The target is the secretion system C-terminal sorting domain-containing protein of Emticicia sp. TH156.

Target sequence: MFRKRHINPANPTNDIIKIITPDKIIKKEIFKTDGALLREVTDDSDTIDIADLPTGLYILRVSTPRSIVSYKVIRQ

Starting antibody Fv, numbered sequentially along each chain: VH: QVQLQQPGSELVRPGASVKLSCKASGYTIASLFIHWVKQRPGQGLEWIGNILPEFSNINYNEKFKRKATLTVDTSSNTAYMELSSLTSEDSAVYFCTVLGDDYWGQGTSVTVSS VL: DVVMTQTPLSLPVSLGDQASISCRSSQSILNSDGISILHWYLQKPGQSPKLLIYKISERMSGVPDRFSGSGSGTDFTLKISRVEAEDLGVYFCSQDYSSLATFGGGTKLEIK

This is the structural model for those sequences.
């Protein structure tokens, strides 16, 4: 079963992304838009910090036992 | 948990085109970078390109930019690669894969023969 | 593009020998976390590649501990401490991360 999540890059926390899902988070991945993997966090926290990445567009991929869902995210 | 299914072989004529399929199960391909890789007999692996369907991100190795076209049909959970203007140099096995994970298709052997 | 140079191209061994395969990248392949995204695959005839080692040294599930990966900077090594018949095939290193994916030329591990 596949579900899309809404991600709200918050001000002043545009660099911390909150992930809203009913499922346990297994892994969070940040890719460049060309598929290069920049960051991988294998824990169940519902946030990921991208403050150290350059301003730009990225792909966040969130893995749960039931689904893998990706989002466009903007740093800044 | 992702499984990628590819047809075993395609026999095509020089100058024609072929459209190779990669059907995924387990997860939607909409959220995956689906990569395509070429392997000629007795040769190494060449990366052709990738596609992230949900956001229409398509990236090509410059060597294949005029040879390959990547598409996805999300309703059938199937990625496609079309190879155009085929020559004997295009005879190879073509894999679809989610790189960095252990999800590879079994490969499609394309034979270009007059 | 990042060029991955693999040596040797052919590695004849006797069963029970140690095998060592080298891979060098033409430039750094470090991600934002300072980790080199370098993988090792084994491909047997007629099969797709199988991922053995993730991120230099992390063995995938089911991979025996006789396989070990190491390296830093641009130089990486896969070692097999005691080669068994099931280990024969072609080994590829890859960088799947810092740019468009590229692969080493392969090393055929074969019986003398």
């Amino acid at each position: 079963m596949f579900r899309k999540r809404h991600i709200n890059p918050a001000n002043p926390t545009n660099d911390i992304i909150k992930i809203i899902t009913p499922d346990k988070i297994i892994k969070k991945e940040i890719f460049k838009t060309d598929g290069a993997l920049l960051r991988e966090v294998t824990d169940d926290s519902d946030t990921i910090d991208i403050a150290d990445l350059p301003t730009g567009l990225y792909i966040l991929r969130v893995s749960t036992p039931r689904s893998i869902v990706s989002y466009k995210v903007i740093r800044q | 948990q992702v499984q990628l299914q590819q047809p075993g072989s395609e026999l095509v004529r020089p100058g024609a085109s072929v459209k190779l399929s990669c059907k995924a199960s387990g997860y939607t391909i909409a959220s995956l970078f689906i990569h395509w890789v070429k392997q000629r007999p007795g040769q190494g692996l060449e990366w052709i390109g990738n596609i992230l369907p949900e956001f229409s991100n398509i990236n090509y190795n410059e060597k294949f930019k005029r040879k390959a076209t990547l598409t996805v049909d999300t309703s059938s959970n199937t990625a496609y690669m079309e190879l155009s203007s085929l020559t004997s140099e295009d005879s190879a096995v073509y894999f679809c894969t989610v790189l960095g994970d252990d999800y590879w298709g079994q490969g499609t052997s394309v034979t270009v023969s007059s | 593009d990042v060029v991955m140079t693999q040596t040797p191209l052919s590695l004849p061994v006797s069963l029970g020998d140690q095998a060592s395969i080298s891979c060098r990248s033409s430039q750094s392949i470090l991600n934002s976390d300072g980790i080199s995204i370098l993988h090792w695959y084994l491909q047997k005839p007629g099969q797709s590649p199988k991922l053995l080692i993730y991120k230099i040294s992390e063995r995938m599930s089911g991979v025996p501990d006789r396989f070990s990966g190491s390296g830093s900077g641009t130089d990486f090594t896969l070692k097999i401490s005691r080669v068994e018949a099931e280990d024969l095939g072609v080994y590829f290193c890859s960088q799947d991360y810092s740019s468009l994916a590229t692969f080493g030329g392969g090393t055929k591990l074969e019986i003398k």

All structures here are modelled, and every statement about binding is a prediction drawn from them, not a measurement.

## Variant 1

What does heavy-chain F33→W do to the starting design, our first reference?

Result: The ranking hardly moves, so the reference stays. Like phenylalanine, tryptophan lies against target F31, T33, D34 and G35, and its larger ring finds no new partner. Elsewhere, heavy-chain E54 loses its hydrogen bond to target S70.

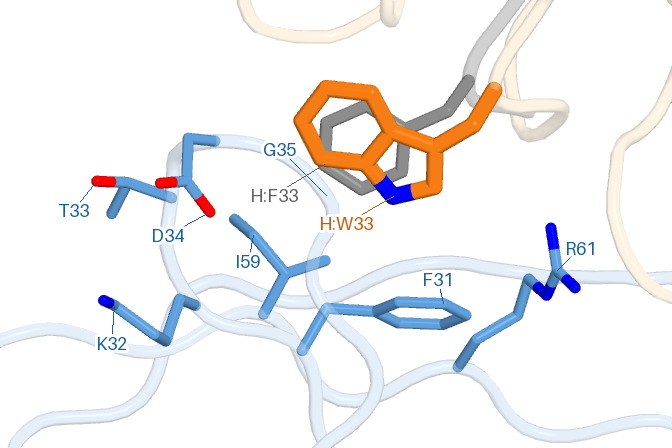
Heavy-chain F33→W beside target F31 and T33–G35, with the old side chain gray, the new one orange and target residues blue. Each close-up shows one of several predicted models, with close polar atoms joined by dashes; the description keeps to bonds found in a majority of the models.

## Variant 2

How does heavy-chain Y27→E + F55→M fare?

Result: It ranks far worse and is dropped. In the reference, Y27 in CDR-H1 rests against target F2, S67 and I68, while F55 in CDR-H2 covers target I59 and S70–K72. The variant cannot be placed reliably. Losing aromatic surface is a plausible cause, but either mutation could be responsible.

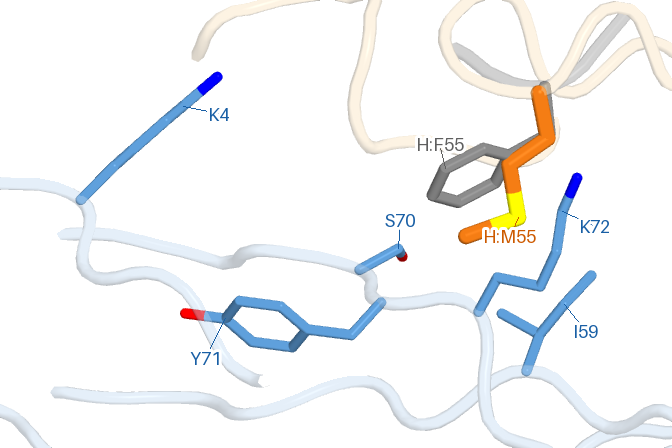
Heavy-chain F55→M with target I59, S70, Y71 and K72.

## Variant 3

What happens with heavy-chain S31→H, in CDR-H1?

Result: Predicted affinity rises, making this the reference. Serine touches target V69 and S70 and hydrogen-bonds to the S70 backbone. Histidine keeps these contacts, reaches target I68 and adds a bond from its own backbone to S70, probably securing the loop against this strand. Heavy-chain E54 gives up its bond to S70.

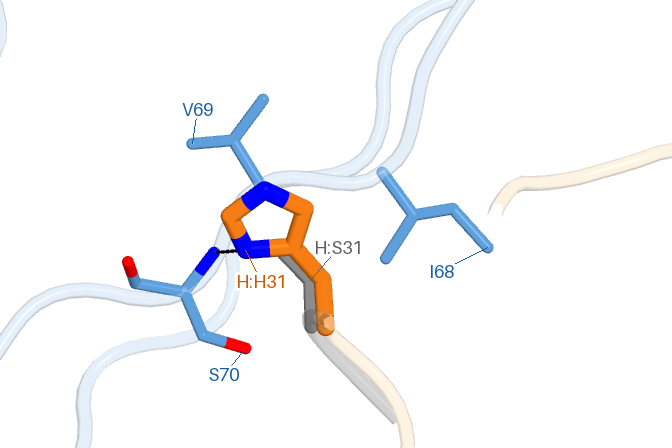
Heavy-chain S31→H alongside target I68, V69 and S70.

## Variant 4

Where does light-chain D33→F + Y97→V rank?

Result: Far worse than the reference, which stands. In CDR-L1, phenylalanine touches target L38, R39, D52 and L53 but forfeits aspartate's salt bridge to R39. Neighboring light-chain N31 and S32 also lose contacts with target L38. Position 97 only grazes the target with either residue. The disrupted polar network is the likelier cause, though the mutations are not separated.

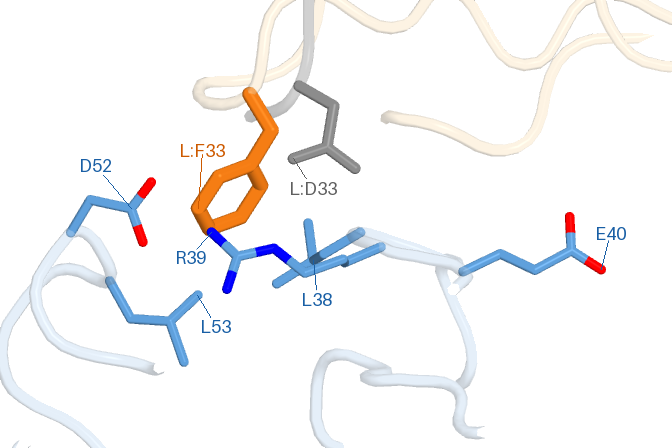
Light-chain D33→F near target L38, R39, D52 and L53.

## Variant 5

What follows from heavy-chain N57→P + light-chain S99→Q?

Result: The pair is predicted to destabilize the complex greatly and is discarded. Proline loses asparagine's hydrogen bond to the target T33 backbone, although heavy-chain S56 picks one up. Glutamine contacts target D34, as serine does. Proline may distort CDR-H2, or glutamine may be too long; we cannot tell which.

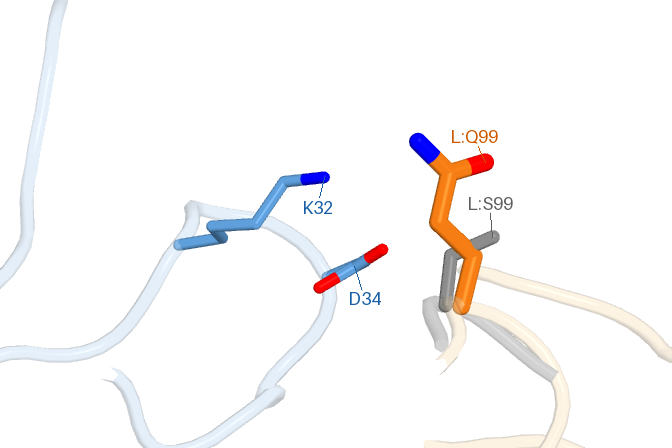
Light-chain S99→Q with target K32 and D34.

## Variant 6

What about heavy-chain G100→P, in CDR-H3?

Result: This variant ranks better and becomes the reference. Glycine has no lasting contact, whereas proline sits against target F31. Its nonpolar ring suits an aromatic partner and may also stiffen the loop. The gain comes despite heavy-chain H31 losing touch with target I68.

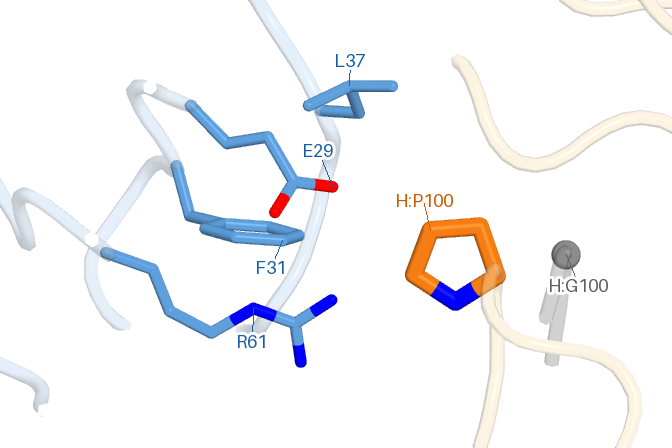
Heavy-chain G100→P near target F31, L37 and R61.

## Variant 7

Does light-chain S99→A, in CDR-L3, change the prediction?

Result: Predicted affinity is essentially level, and serine stays. In the current reference, serine hydrogen-bonds to target D34. Alanine still touches D34 but cannot make that bond, so the hydroxyl seems to contribute little.

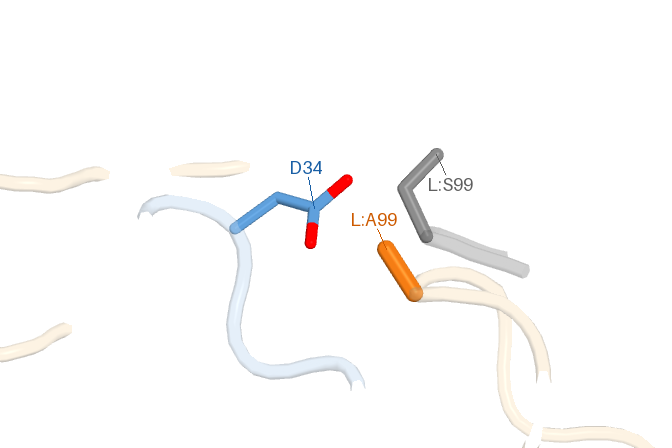
Light-chain S99→A beside target D34.

## Variant 8

How does heavy-chain E54→I + N57→I compare?

Result: It is predicted to stabilize the complex, and both mutations enter the reference. I57 trades a hydrogen bond to the target T33 backbone for nonpolar contact with that residue, while heavy-chain N59 takes over the bonding. Neither residue at position 54 holds a steady contact. We cannot yet assign the credit.

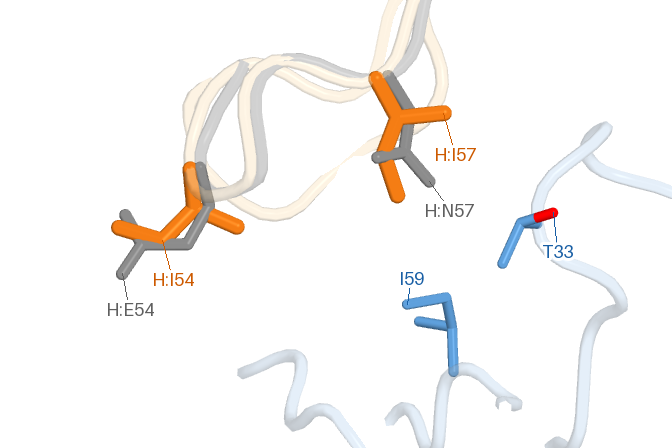
Heavy-chain E54→I + N57→I with target T33 and I59.

## Variant 9

What does light-chain S99→A do in this new background?

Result: The ranking is practically unchanged, and the reference holds. Here serine simply rests against target D34, a contact that alanine's methyl group supplies too.

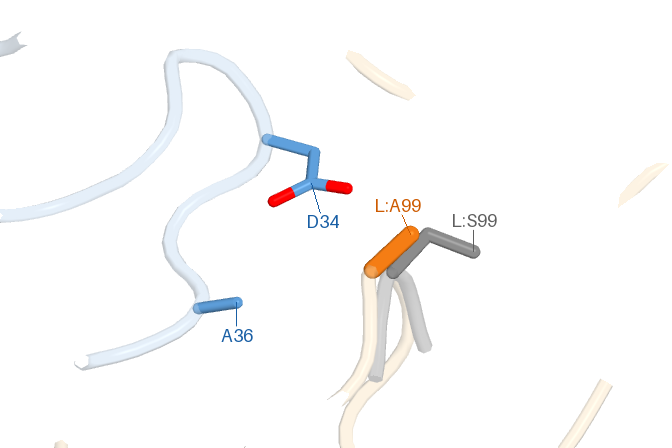
Light-chain S99→A near target D34 and A36.

## Variant 10

And the neighboring mutation, light-chain S98→T?

Result: It ranks about the same and is not kept. Serine brushes target D34 and A36, threonine only A36. At this fringe of the interface, an extra methyl group apparently has little to grip.

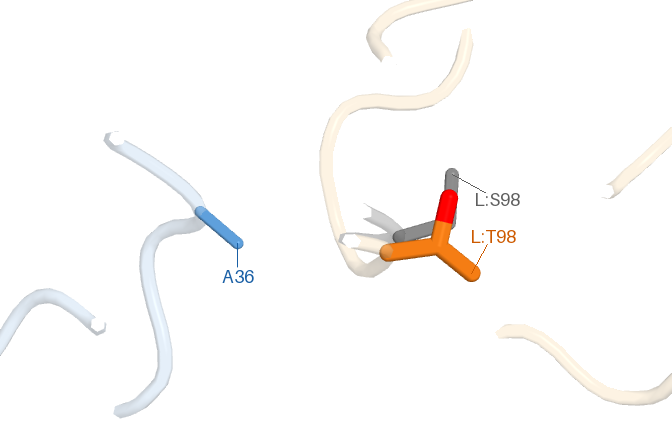
Light-chain S98→T beside target A36.

## Variant 11

What if heavy-chain I57→N restores the original residue?

Result: Predicted affinity holds steady, so the reference keeps I57. Asparagine regains its bond to the target T33 backbone in place of isoleucine's nonpolar contact. Since either serves, the gain in variant 8 probably owes more to heavy-chain E54→I, although no direct contact explains why.

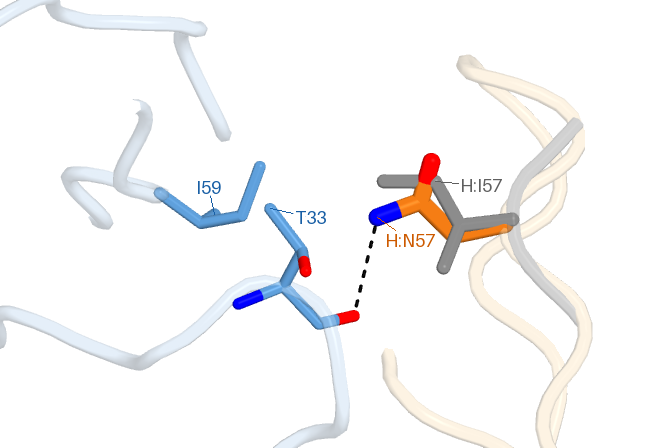
Heavy-chain I57→N with target T33 and I59.

## Variant 12

How does heavy-chain F33→L + light-chain N31→F turn out?

Result: Predicted affinity falls steeply, and the pair is rejected. In the reference, heavy-chain F33 spans target F31 and T33–G35, while light-chain N31 touches target L38 and hydrogen-bonds to its backbone. The variant yields no dependable binding geometry, and either loss might account for that.

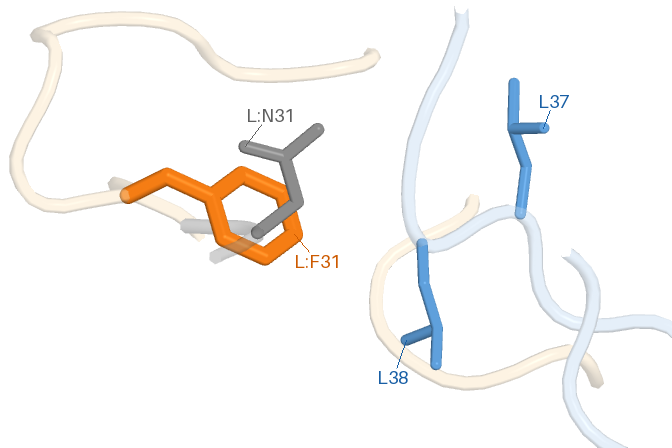
Light-chain N31→F near target L37 and L38, with the variant laid onto the reference pose.

## Variant 13

What is the effect of light-chain D96→V, in CDR-L3?

Result: There is no clear shift in rank, and aspartate remains. Its backbone hydrogen-bonds to the backbone of target L37, whereas valine only skims target A36 and L37. That bond appears dispensable.

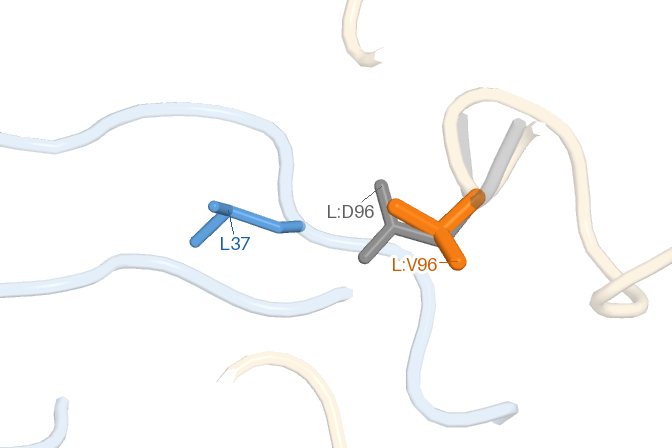
Light-chain D96→V beside target L37.

## Variant 14

What does light-chain N31→F do alone?

Result: It ranks far worse and is set aside. Again the model finds no trustworthy placement, so this mutation suffices for a drop like that of variant 12. Phenylalanine cannot reproduce asparagine's side-chain hydrogen bonding at target L38, and may also crowd the site.

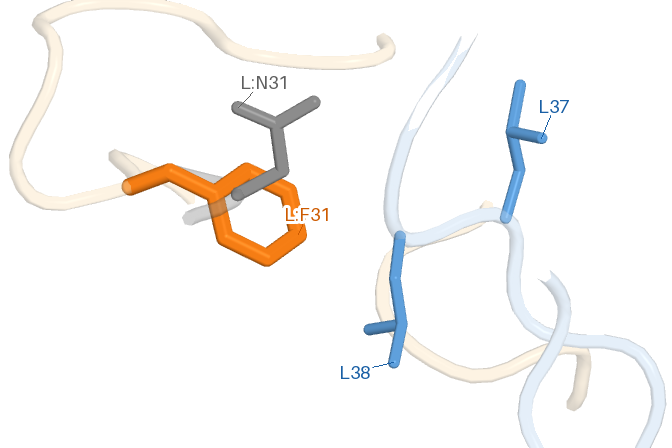
Light-chain N31→F, overlaid on the reference pose, with target L37 and L38.

## Variant 15

How does a smaller residue, light-chain N31→S, behave?

Result: It is predicted to destabilize the complex severely, leaving the reference in place. Serine makes no bond to target L38 and scarcely reaches it, and the binder shifts position. Bulk alone therefore cannot explain both substitutions; the site probably needs asparagine's reach and hydrogen bonding together.

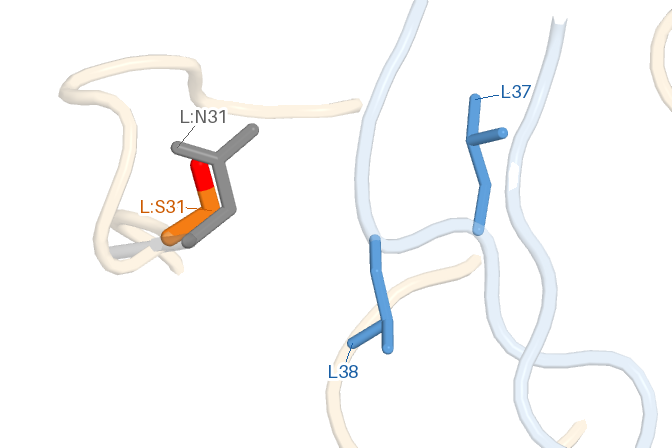
Light-chain N31→S with target L37 and L38.

## What the target wants

The best design is variant 8, carrying heavy-chain S31→H + E54→I + N57→I + G100→P. It ranks far better than the start, with a confidently modelled interface.

Final sequence: VH: QVQLQQPGSELVRPGASVKLSCKASGYTIAHLFIHWVKQRPGQGLEWIGNILPIFSIINYNEKFKRKATLTVDTSSNTAYMELSSLTSEDSAVYFCTVLPDDYWGQGTSVTVSS VL: DVVMTQTPLSLPVSLGDQASISCRSSQSILNSDGISILHWYLQKPGQSPKLLIYKISERMSGVPDRFSGSGSGTDFTLKISRVEAEDLGVYFCSQDYSSLATFGGGTKLEIK

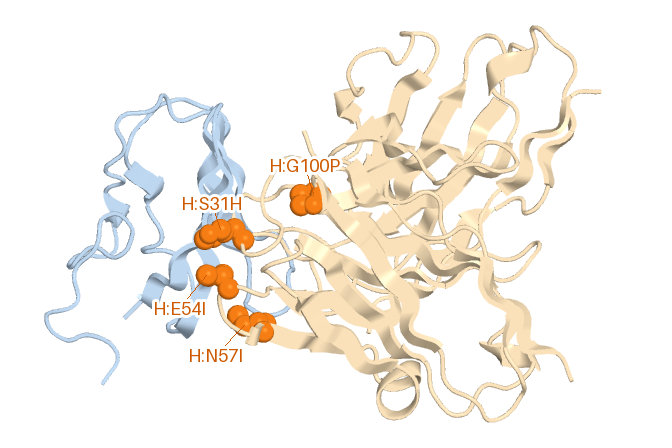
The final complex, with the target pale blue, the binder pale orange and the mutated side chains as orange spheres.

On the heavy chain, the predictions favor histidine at 31 along target V69 and S70, proline at 100 against target F31, and probably isoleucine at 54. Position 33 accepts phenylalanine or tryptophan, and 57 accepts isoleucine or asparagine. Aromatic Y27 and F55 are worth retaining, though they are tested only together. Untested D101 forms a salt bridge with target R61.

On the light chain, they favor polar partners for target L38–E40: above all N31 at the L38 backbone, probably D33 opposite R39, and the untested Y54 and K55 at E40. Positions 96, 98 and 99 tolerate the modest individual changes tried, without gain.

Avoid replacing light-chain N31 with phenylalanine or serine. Be wary, too, of removing the light-chain D33 charge, or of combining heavy-chain P57 with light-chain Q99.